# Reading a nanobody interface, swap by swap

The target is cytochrome c oxidase assembly factor 5 from a fungus of uncertain classification, possibly just one domain of it: MPSCDEIRTELIECVQKSPCMTEHRYTMQQCMEKDNLPLITEECMAIKKSFGDCKRSLLNMRYRFRGVKSQNT

The starting binder is a 117-residue nanobody: QLQLVESGGGLVQAGGSLRLSCTASGSTRAMGWFRQGPGKEREFVASIKWSSGRAYYVDSVKGRFTISRDNAKNTLYLQMNSLKSEDTAVYYCAAAESPSDPGYRHWGKGTRVTVSS

Predicted structure:
């Protein structure tokens, strides 16, 4: 099932293999900080943007169906 | 050993189109295109996760390039439209074969794309 979790996993894998973590030995959280984003590679930035887009879509859907979802479950 | 063979490069005028192909000799988890222009470092262009088909692009090519795959043929494609002179480079196909790979371990020899003004 496609989900934001798949994109998040791909982002984590990308950053773990990037110079940010392999060369600079920063943590995942540190690599996501604004000043360290150049260290995670262009591919990781592309995945990060896709993850953000996914999260925005899910949040919009959750808020729109918040009452309906609780009734259906 | 995983082998990657690119094709489709050539000379094209600005505004034109080319389609690159890359055939892998075996299974991959992810494939991508990178490019290296004259006197520049190799840079990321686009990637696709093989199982999901999820694609990622560098901002400079979004809306112009489309990465795609054919699972039956183990072939990766890059459709390049609205080409600009800055797209001139040797384009490399790259692959990650397994989850234990630290990144893209397998690379093709490259195919040259020249965009003339």
């Amino acid at each position: 099932m496609p989900s934001c979790d798949e994109i998040r996993t791909e982002l984590i894998e990308c950053v773990q293999k990037s110079p940010c973590m392999t060369e600079h030995r920063y943590t995942m959280q540190q690599c996501m900080e604004k000043d360290n984003l150049p260290l995670i590679t262009e591919e990781c930035m592309a995945i990060k943007k896709s993850f953000g887009d996914c999260k925005r879509s899910l949040l919009n859907m959750r808020y729109r169906f918040r009452g309906v979802k609780s009734q259906n479950t | 050993q995983l082998q990657l063979v690119e094709s489709g490069g050539g000379l094209v005028q600005a505004g034109g189109s080319l389609r690159l192909s890359c055939t892998a000799s075996g299974s991959t988890r992810a494939m991508g295109w990178f490019r290296q222009g004259p006197g520049k470092e190799r840079e990321f262009v686009a990637s696709i996760k093989w199982s999901s088909g999820r694609a990622y692009y560098v901002d400079s090519v979004k809306g112009r390039f489309t990465i795609s795959r054919d699972n039956a043929k183990n072939t990766l494609y890059l459709q390049m439209n609205s080409l600009k002179s800055e797209d001139t480079a040797v384009y490399y196909c790259a692959a990650a074969e397994s989850p234990s790979d630290p990144g893209y371990r397998h690379w093709g020899k490259g195919t040259r794309v020249t965009v003339s003004s």

The site is helical and largely acidic. The target presents Glu6, Glu10, Glu13, Glu42, Glu43 and Asp53, along with Lys17, Lys49 and an uncharged patch of Ile7, Ala46, Ile47 and Ser50. Numbering runs sequentially along each chain, not by an antibody scheme.

Nothing here is measured in a lab: structures and outcomes alike are computed. Every swap is in the binder, and each mutant is built on and compared with the reference, the best design so far.

## Mutant 1

The swaps are p.Tyr56Ile and p.Tyr104His. Tyr56 hydrogen-bonds to target Glu10 and rests against Ala46, Ile47 and Ser50, while Tyr104 lies against target Glu43 and hydrogen-bonds to it. The predicted outcome is a large loss of binding. No reliable pose emerges, perhaps because neither replacement has tyrosine's reach.

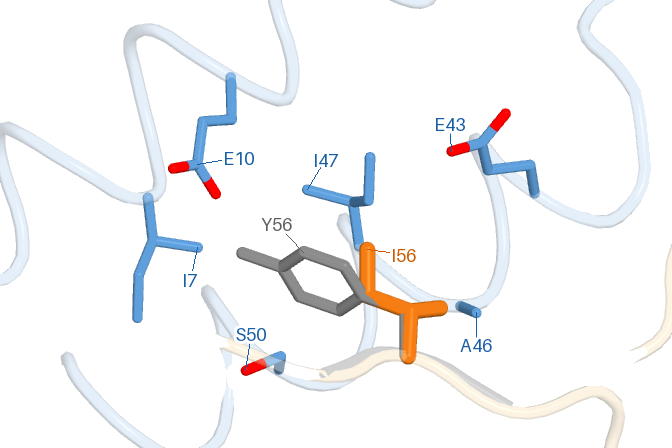
Swap p.Tyr56Ile overlaid on the reference pose, with the old side chain gray, the new one orange and target residues, including Glu10 and Ile47, blue. The close-ups each come from a single predicted structure, whose polar contacts are dashed; some don't hold up in repeat predictions, and the text doesn't count them.

## Mutant 2

Here p.Lys49Asn shortens a side chain lying against target Glu10, and p.Tyr56Gln replaces the ring on the uncharged patch. The model suggests much looser binding. The binder's placement becomes uncertain, and two smaller amides probably cover this surface poorly.

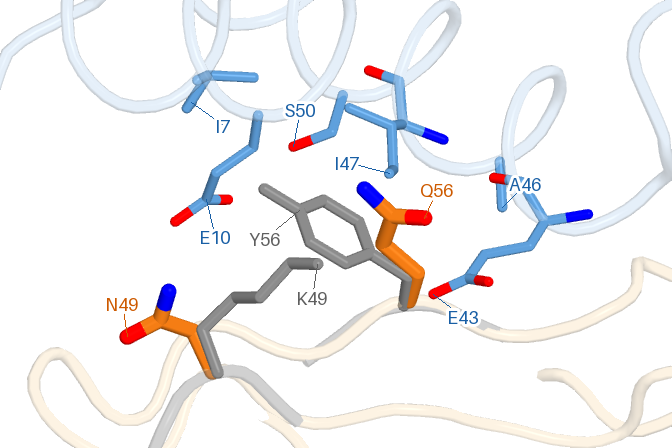
Swaps p.Tyr56Gln and p.Lys49Asn overlaid on the reference pose, near target Glu10 and Ile47.

## Mutant 3

This mutant combines p.Ser47Asn, p.Asp101Tyr and p.Tyr104Glu. Ser47 and Tyr104 both hydrogen-bond to target Glu43, and Asp101 grazes target Lys17. The modeled complex seems far more loosely bound. Its contacts are unclear, though a new glutamate facing Glu43 would plausibly be repelled.

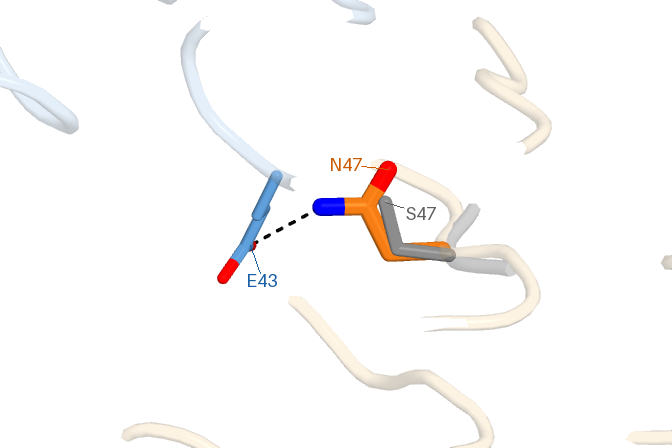
Swap p.Ser47Asn with target Glu43.

## Mutant 4

With p.Ser47Arg and p.Arg54Asn, the binder exchanges a serine bonded to target Glu43 and an arginine that touches target Ile7 and salt-bridges Glu6 and Glu10. When these swaps enter the reference, predicted binding is greatly weakened. There is no dependable pose. Neutral asparagine cannot form salt bridges, and arginine may be too bulky at 47.

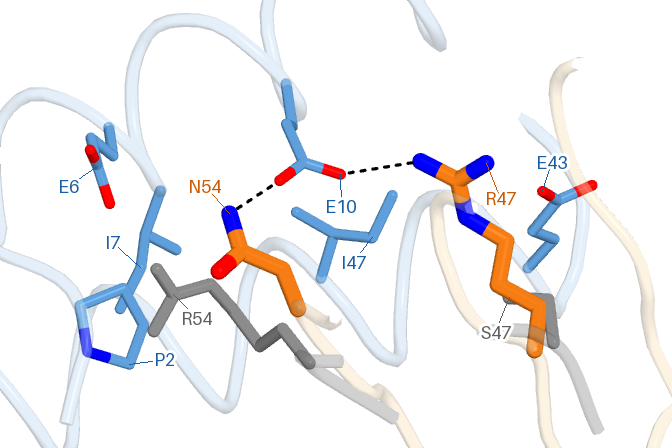
Swaps p.Arg54Asn and p.Ser47Arg with target Glu6, Glu10 and Glu43.

## Mutant 5

Next come p.Lys49Arg, beside target Glu10, and p.Ala96Gly, which has no lasting target contact. What they do to predicted binding is leave it about as is, so the reference stays. Arg49 still lies against Glu10 and adds a salt bridge to target Glu43, while Gly96 remains out of contact. The contacts don't explain why the extra bridge brings no gain.

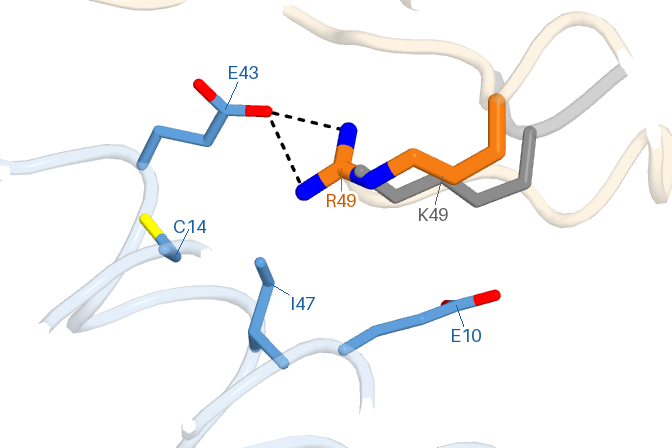
Swap p.Lys49Arg with target Glu10 and Glu43.

## Mutant 6

The pair p.Lys49Val and p.Asp101Trp alters the lysine against target Glu10 and the aspartate skimming target Lys17. The computed outcome is a steep loss of binding. The binder has no clear placement; valine may be too short, or tryptophan too large for its loop.

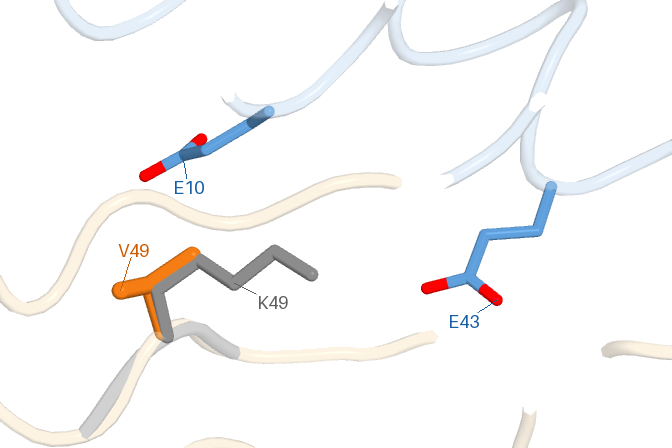
Swap p.Lys49Val overlaid on the reference pose, near target Glu10 and Glu43.

## Mutant 7

Two prolines that only brush target Lys17 change, through p.Pro99Glu and p.Pro102Leu. The modeled complex suggests that this loosens binding sharply. No trustworthy contacts remain to inspect. Added negative charge near target Glu13 is one possible cause, and a reshaped loop is another.

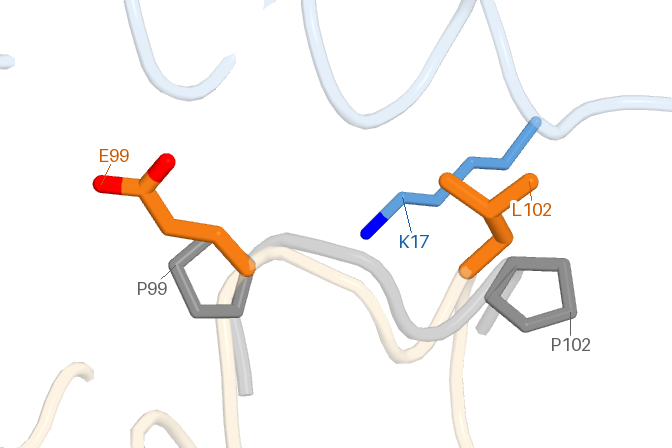
Swaps p.Pro102Leu and p.Pro99Glu overlaid on the reference pose, near target Lys17.

## Mutant 8

The swaps p.Tyr56Phe and p.Tyr104Val replace the tyrosines bonded to target Glu10 and Glu43, respectively. With them, the predicted complex seems much more loosely bound. The pose is unresolved. Both hydroxyls are gone, as is the ring at 104, and any of these could matter.

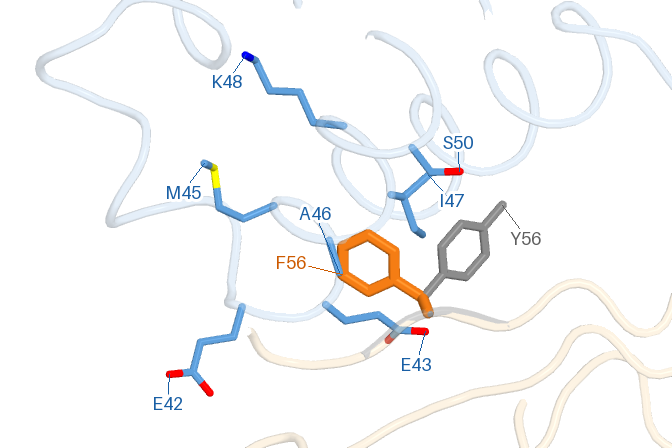
Swap p.Tyr56Phe overlaid on the reference pose, near target Ala46, Ile47 and Ser50.

## Mutant 9

Here p.Ser47Arg, p.Arg54Tyr and p.Tyr56Phe change residues that between them bond to target Glu43, Glu6 and Glu10. Once they are introduced, computed binding is severely weakened. No pose is convincing, plausibly because several polar links to the glutamates go at once.

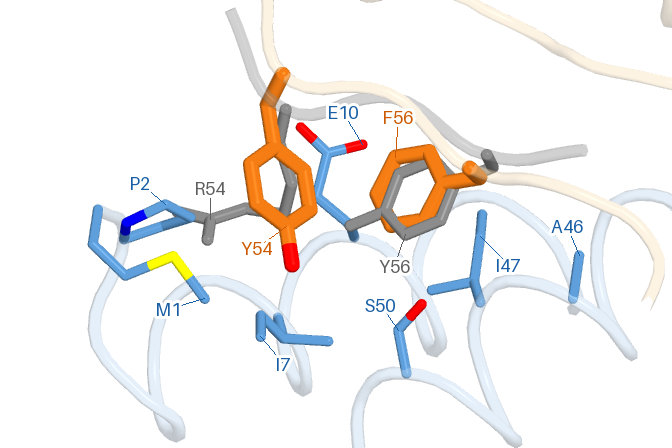
Swaps p.Tyr56Phe and p.Arg54Tyr with target Ile7, Glu10 and Ile47.

## Mutant 10

This mutant repeats p.Ser47Asn and p.Asp101Tyr, next to target Glu43 and Lys17 respectively, but keeps Tyr104. Their predicted effect is to weaken binding greatly. The pose is again uncertain, so mutant 3's loss does not require its swap at 104. Ser47 has the firmer contact and is the likelier cause, but it is not isolated.

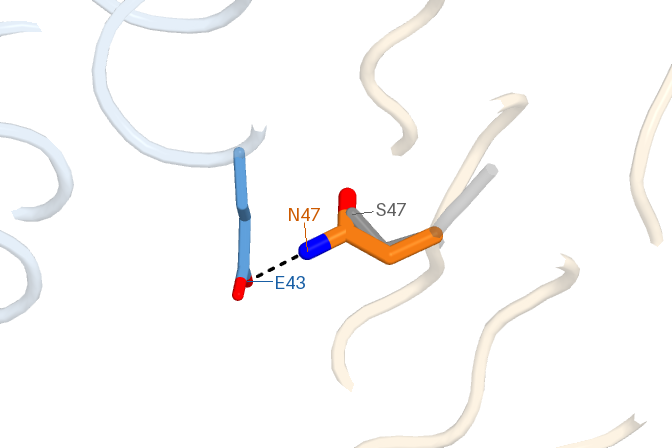
Swap p.Ser47Asn beside target Glu43.

## Mutant 11

The swaps are p.Ser52His, p.Arg54Asn and p.Tyr104Arg. Ser52 grazes target Glu10, Arg54 pairs with target Glu6 and Glu10, and Tyr104 bonds to target Glu43. The outcome is a large predicted loss of binding. No reliable pose forms, and a positive charge at 104 apparently cannot offset the other changes.

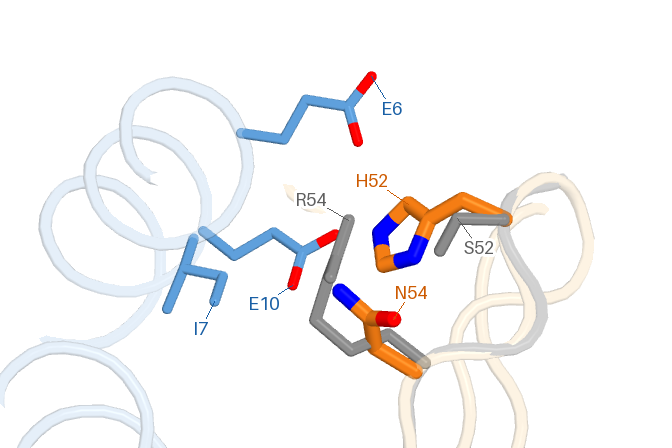
Swaps p.Arg54Asn and p.Ser52His overlaid on the reference pose, near target Glu6, Ile7 and Glu10.

## Mutant 12

Now p.Lys49His and p.Arg54Lys change two partners of target Glu10, while p.Pro102Tyr changes a light contact with target Lys17. The model points to far looser binding. Placement is unclear. Lysine keeps the charge at 54 but may not span two glutamates as arginine does, though either ring could also be responsible.

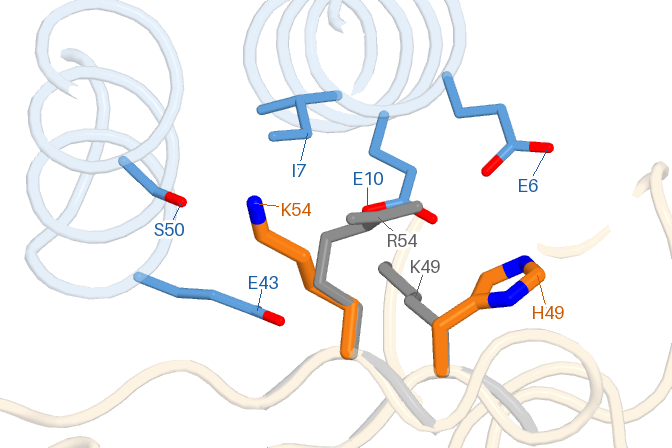
Swaps p.Arg54Lys and p.Lys49His overlaid on the reference pose, near target Glu6 and Glu10.

## Mutant 13

This time p.Lys49Arg, beside target Glu10, comes with p.Pro99Gln and p.Gly103Gln, at positions that scarcely reach target Lys17. The modeled complex seems more tightly bound, and it becomes the reference.

Arg49 again touches Glu10 and bridges to target Glu43, Gln103 settles against Lys17, and Gln99 has no steady partner. Since mutant 5 has the same bridge without a gain, the glutamines probably contribute.

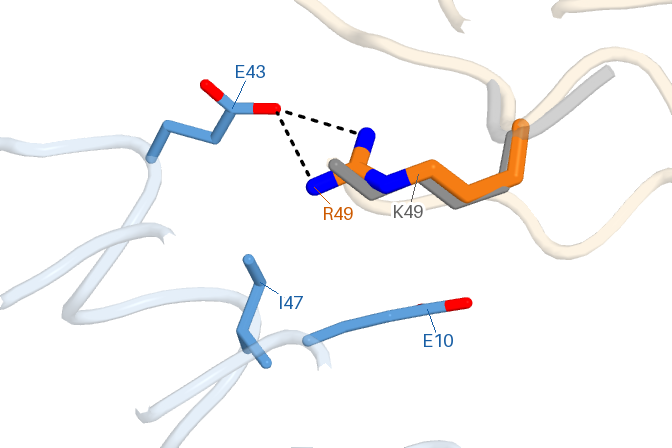
Swap p.Lys49Arg with target Glu10, Glu43 and Ile47.

## Mutant 14

The swaps are p.Arg29Tyr, p.Gln103Gly and p.Tyr104Phe. In the new reference, Arg29 salt-bridges target Glu13, Gln103 leans on target Lys17, and Tyr104 bonds to target Glu43. When all three are introduced, predicted binding is much weakened. The pose is uncertain, possibly because neighboring loop positions lose their holds together.

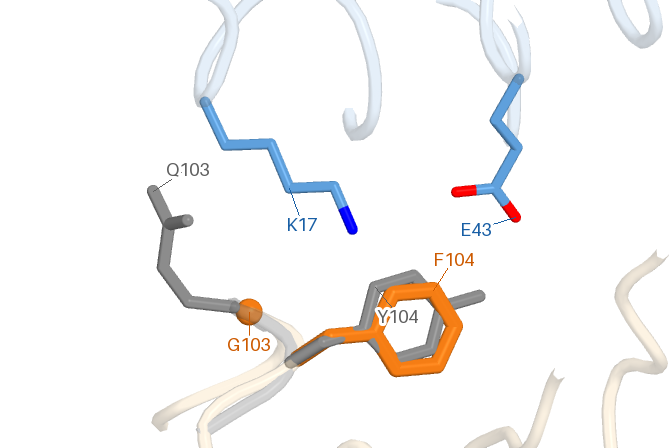
Swaps p.Tyr104Phe and p.Gln103Gly overlaid on the reference pose, near target Lys17 and Glu43.

## Mutant 15

Through p.Ser47Lys and p.Ser52Arg, positive residues replace one serine bonded to target Glu43 and another brushing target Glu10. What this does to computed binding is weaken it drastically. The binder cannot be placed reliably. The charges suit an acidic surface, so size may be the problem.

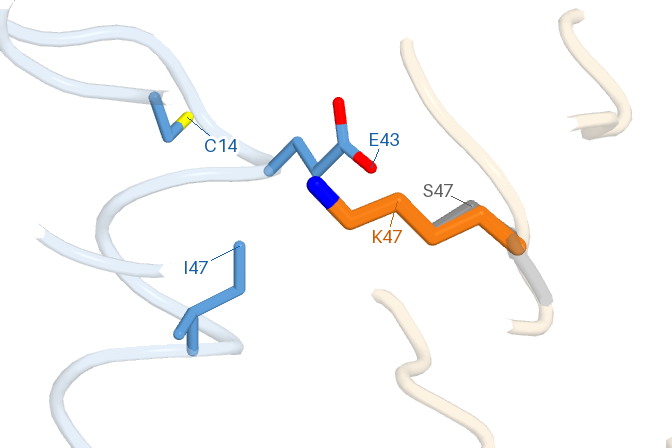
Swap p.Ser47Lys overlaid on the reference pose, near target Glu43 and Ile47.

## Mutant 16

Here p.Arg29Tyr replaces the arginine paired with target Glu13, and p.Glu97Ala replaces a glutamate with no stable target contact. The predicted outcome is a gain in binding, and both swaps carry forward.

Tyr29 hydrogen-bonds to Glu13, while Ala97 stays out of contact. The contacts alone don't explain the gain. Removing an acid may offset the lost positive charge or alter the loop.

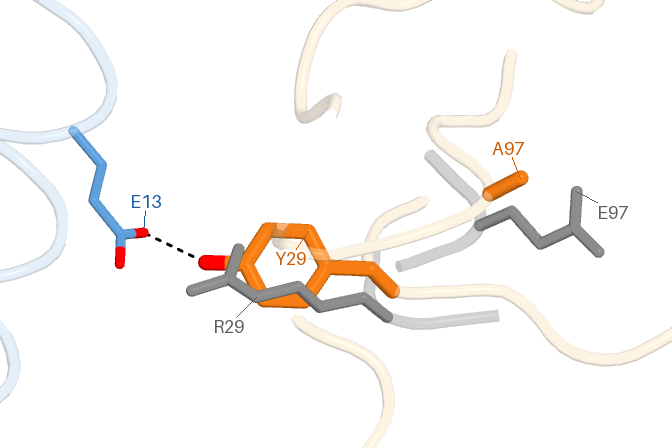
Swaps p.Arg29Tyr and p.Glu97Ala with target Glu13.

## Mutant 17

This mutant carries p.Tyr56Lys and p.Ser100Asn. Tyr56 covers target Ile7, Ala46, Ile47 and Ser50 and bonds to Glu10, whereas Ser100 has no steady partner. The model suggests much looser binding. No clear pose results, and flexible, charged lysine is probably a poor cover for this mostly nonpolar patch.

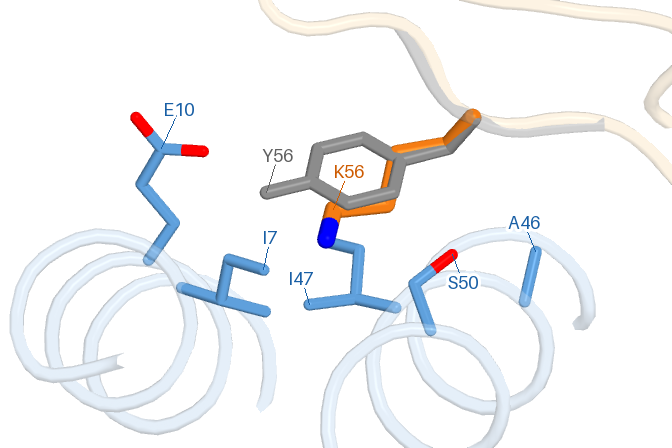
Swap p.Tyr56Lys overlaid on the reference pose, near target Ile7, Glu10 and Ile47.

## Mutant 18

The swaps p.Gln99Arg and p.Pro102Gln change a glutamine now hydrogen-bonded to target Glu13 and a proline resting on target Lys17. With them, the predicted complex seems more tightly bound, making this the reference.

Arg99 salt-bridges Glu13. Gln102 touches and hydrogen-bonds to the same glutamate, and adds a backbone hydrogen bond with Lys17. Together these likely outweigh the bond that binder Tyr29 loses to Glu13. Mutant 7, in an earlier background, puts acidic and nonpolar residues here, so the choice of side chain seems to matter more than keeping proline.

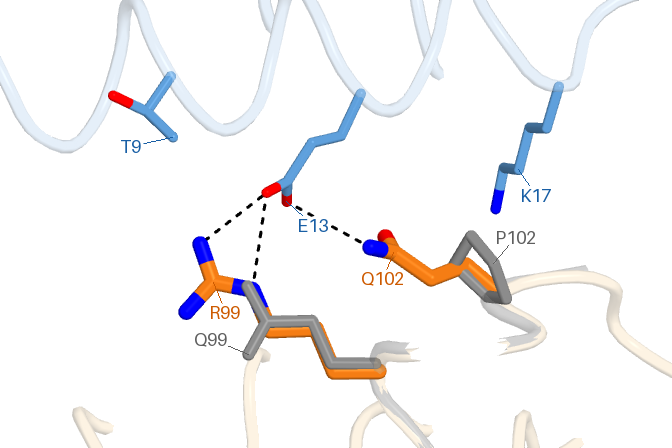
Swaps p.Pro102Gln and p.Gln99Arg with target Thr9, Glu13 and Lys17.

## Mutant 19

The pair p.Gln102Ala and p.Tyr104Phe changes the glutamine linking target Glu13 and Lys17 and the tyrosine bonded to target Glu43. When they enter the reference, predicted binding is weakened, so neither is kept.

Ala102 has no lasting contact, and Phe104 lies against Glu43 without a hydrogen bond. Elsewhere in the binder, Tyr29 regains its Glu13 bond, Ser47 presses against Glu43, Arg99 gains a backbone hydrogen bond with Lys17, and Tyr56 leaves target Ala46. This rearrangement apparently falls short of replacing the lost bonds.

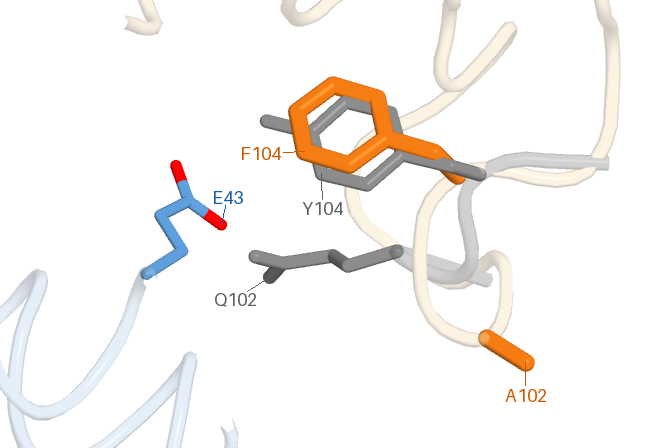
Swaps p.Gln102Ala and p.Tyr104Phe with target Glu43, the reference overlaid on the mutant's pose.

## What this target wants

The best design is mutant 18, predicted to bind far better than the start and modeled with a confident interface. Its net swaps are p.Arg29Tyr, p.Lys49Arg, p.Glu97Ala, p.Pro99Arg, p.Pro102Gln and p.Gly103Gln.

Its sequence is: QLQLVESGGGLVQAGGSLRLSCTASGSTYAMGWFRQGPGKEREFVASIRWSSGRAYYVDSVKGRFTISRDNAKNTLYLQMNSLKSEDTAVYYCAAAASRSDQQYRHWGKGTRVTVSS

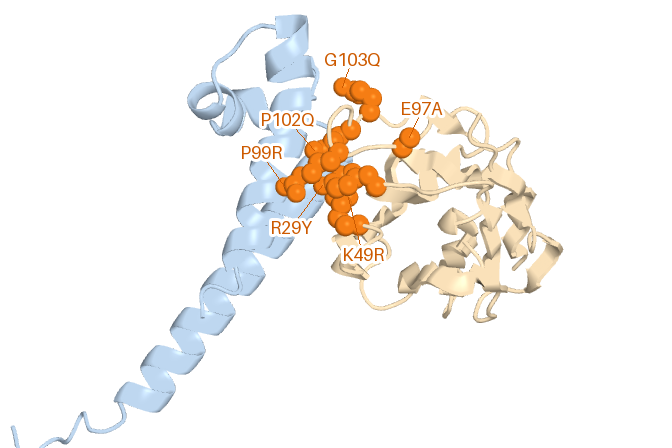
The final complex, with the target pale blue, the binder pale orange and side chains that differ from the start as orange spheres.

The predictions favor well-placed positive charges and hydrogen-bond donors facing the target's acids. Binder Arg54 pairs with target Glu6 and Glu10, Arg49 with Glu43, Arg99 with Glu13, and Lys62 with Asp53. Binder Asp59 meets target Lys49, while glutamines at 102 and 103 extend the interface across target Glu13 and Lys17.

They also favor tyrosines that both pack and bond: binder Tyr56 covers the uncharged patch while reaching target Glu10, and Tyr104 joins the small Ser47 at target Glu43. Binder Phe44 adds packing against target Glu42 and Glu43.

The predictions disfavor mutants that enlarge binder Ser47 or Ser52, shorten residue 49, put a bulky ring at 101 or an acid at 99, or replace Arg54, Tyr56 or Tyr104. Because every mutant combines swaps, these are patterns rather than verdicts on single residues. Even on this acidic surface, positive charge appears to help only where the side chain fits.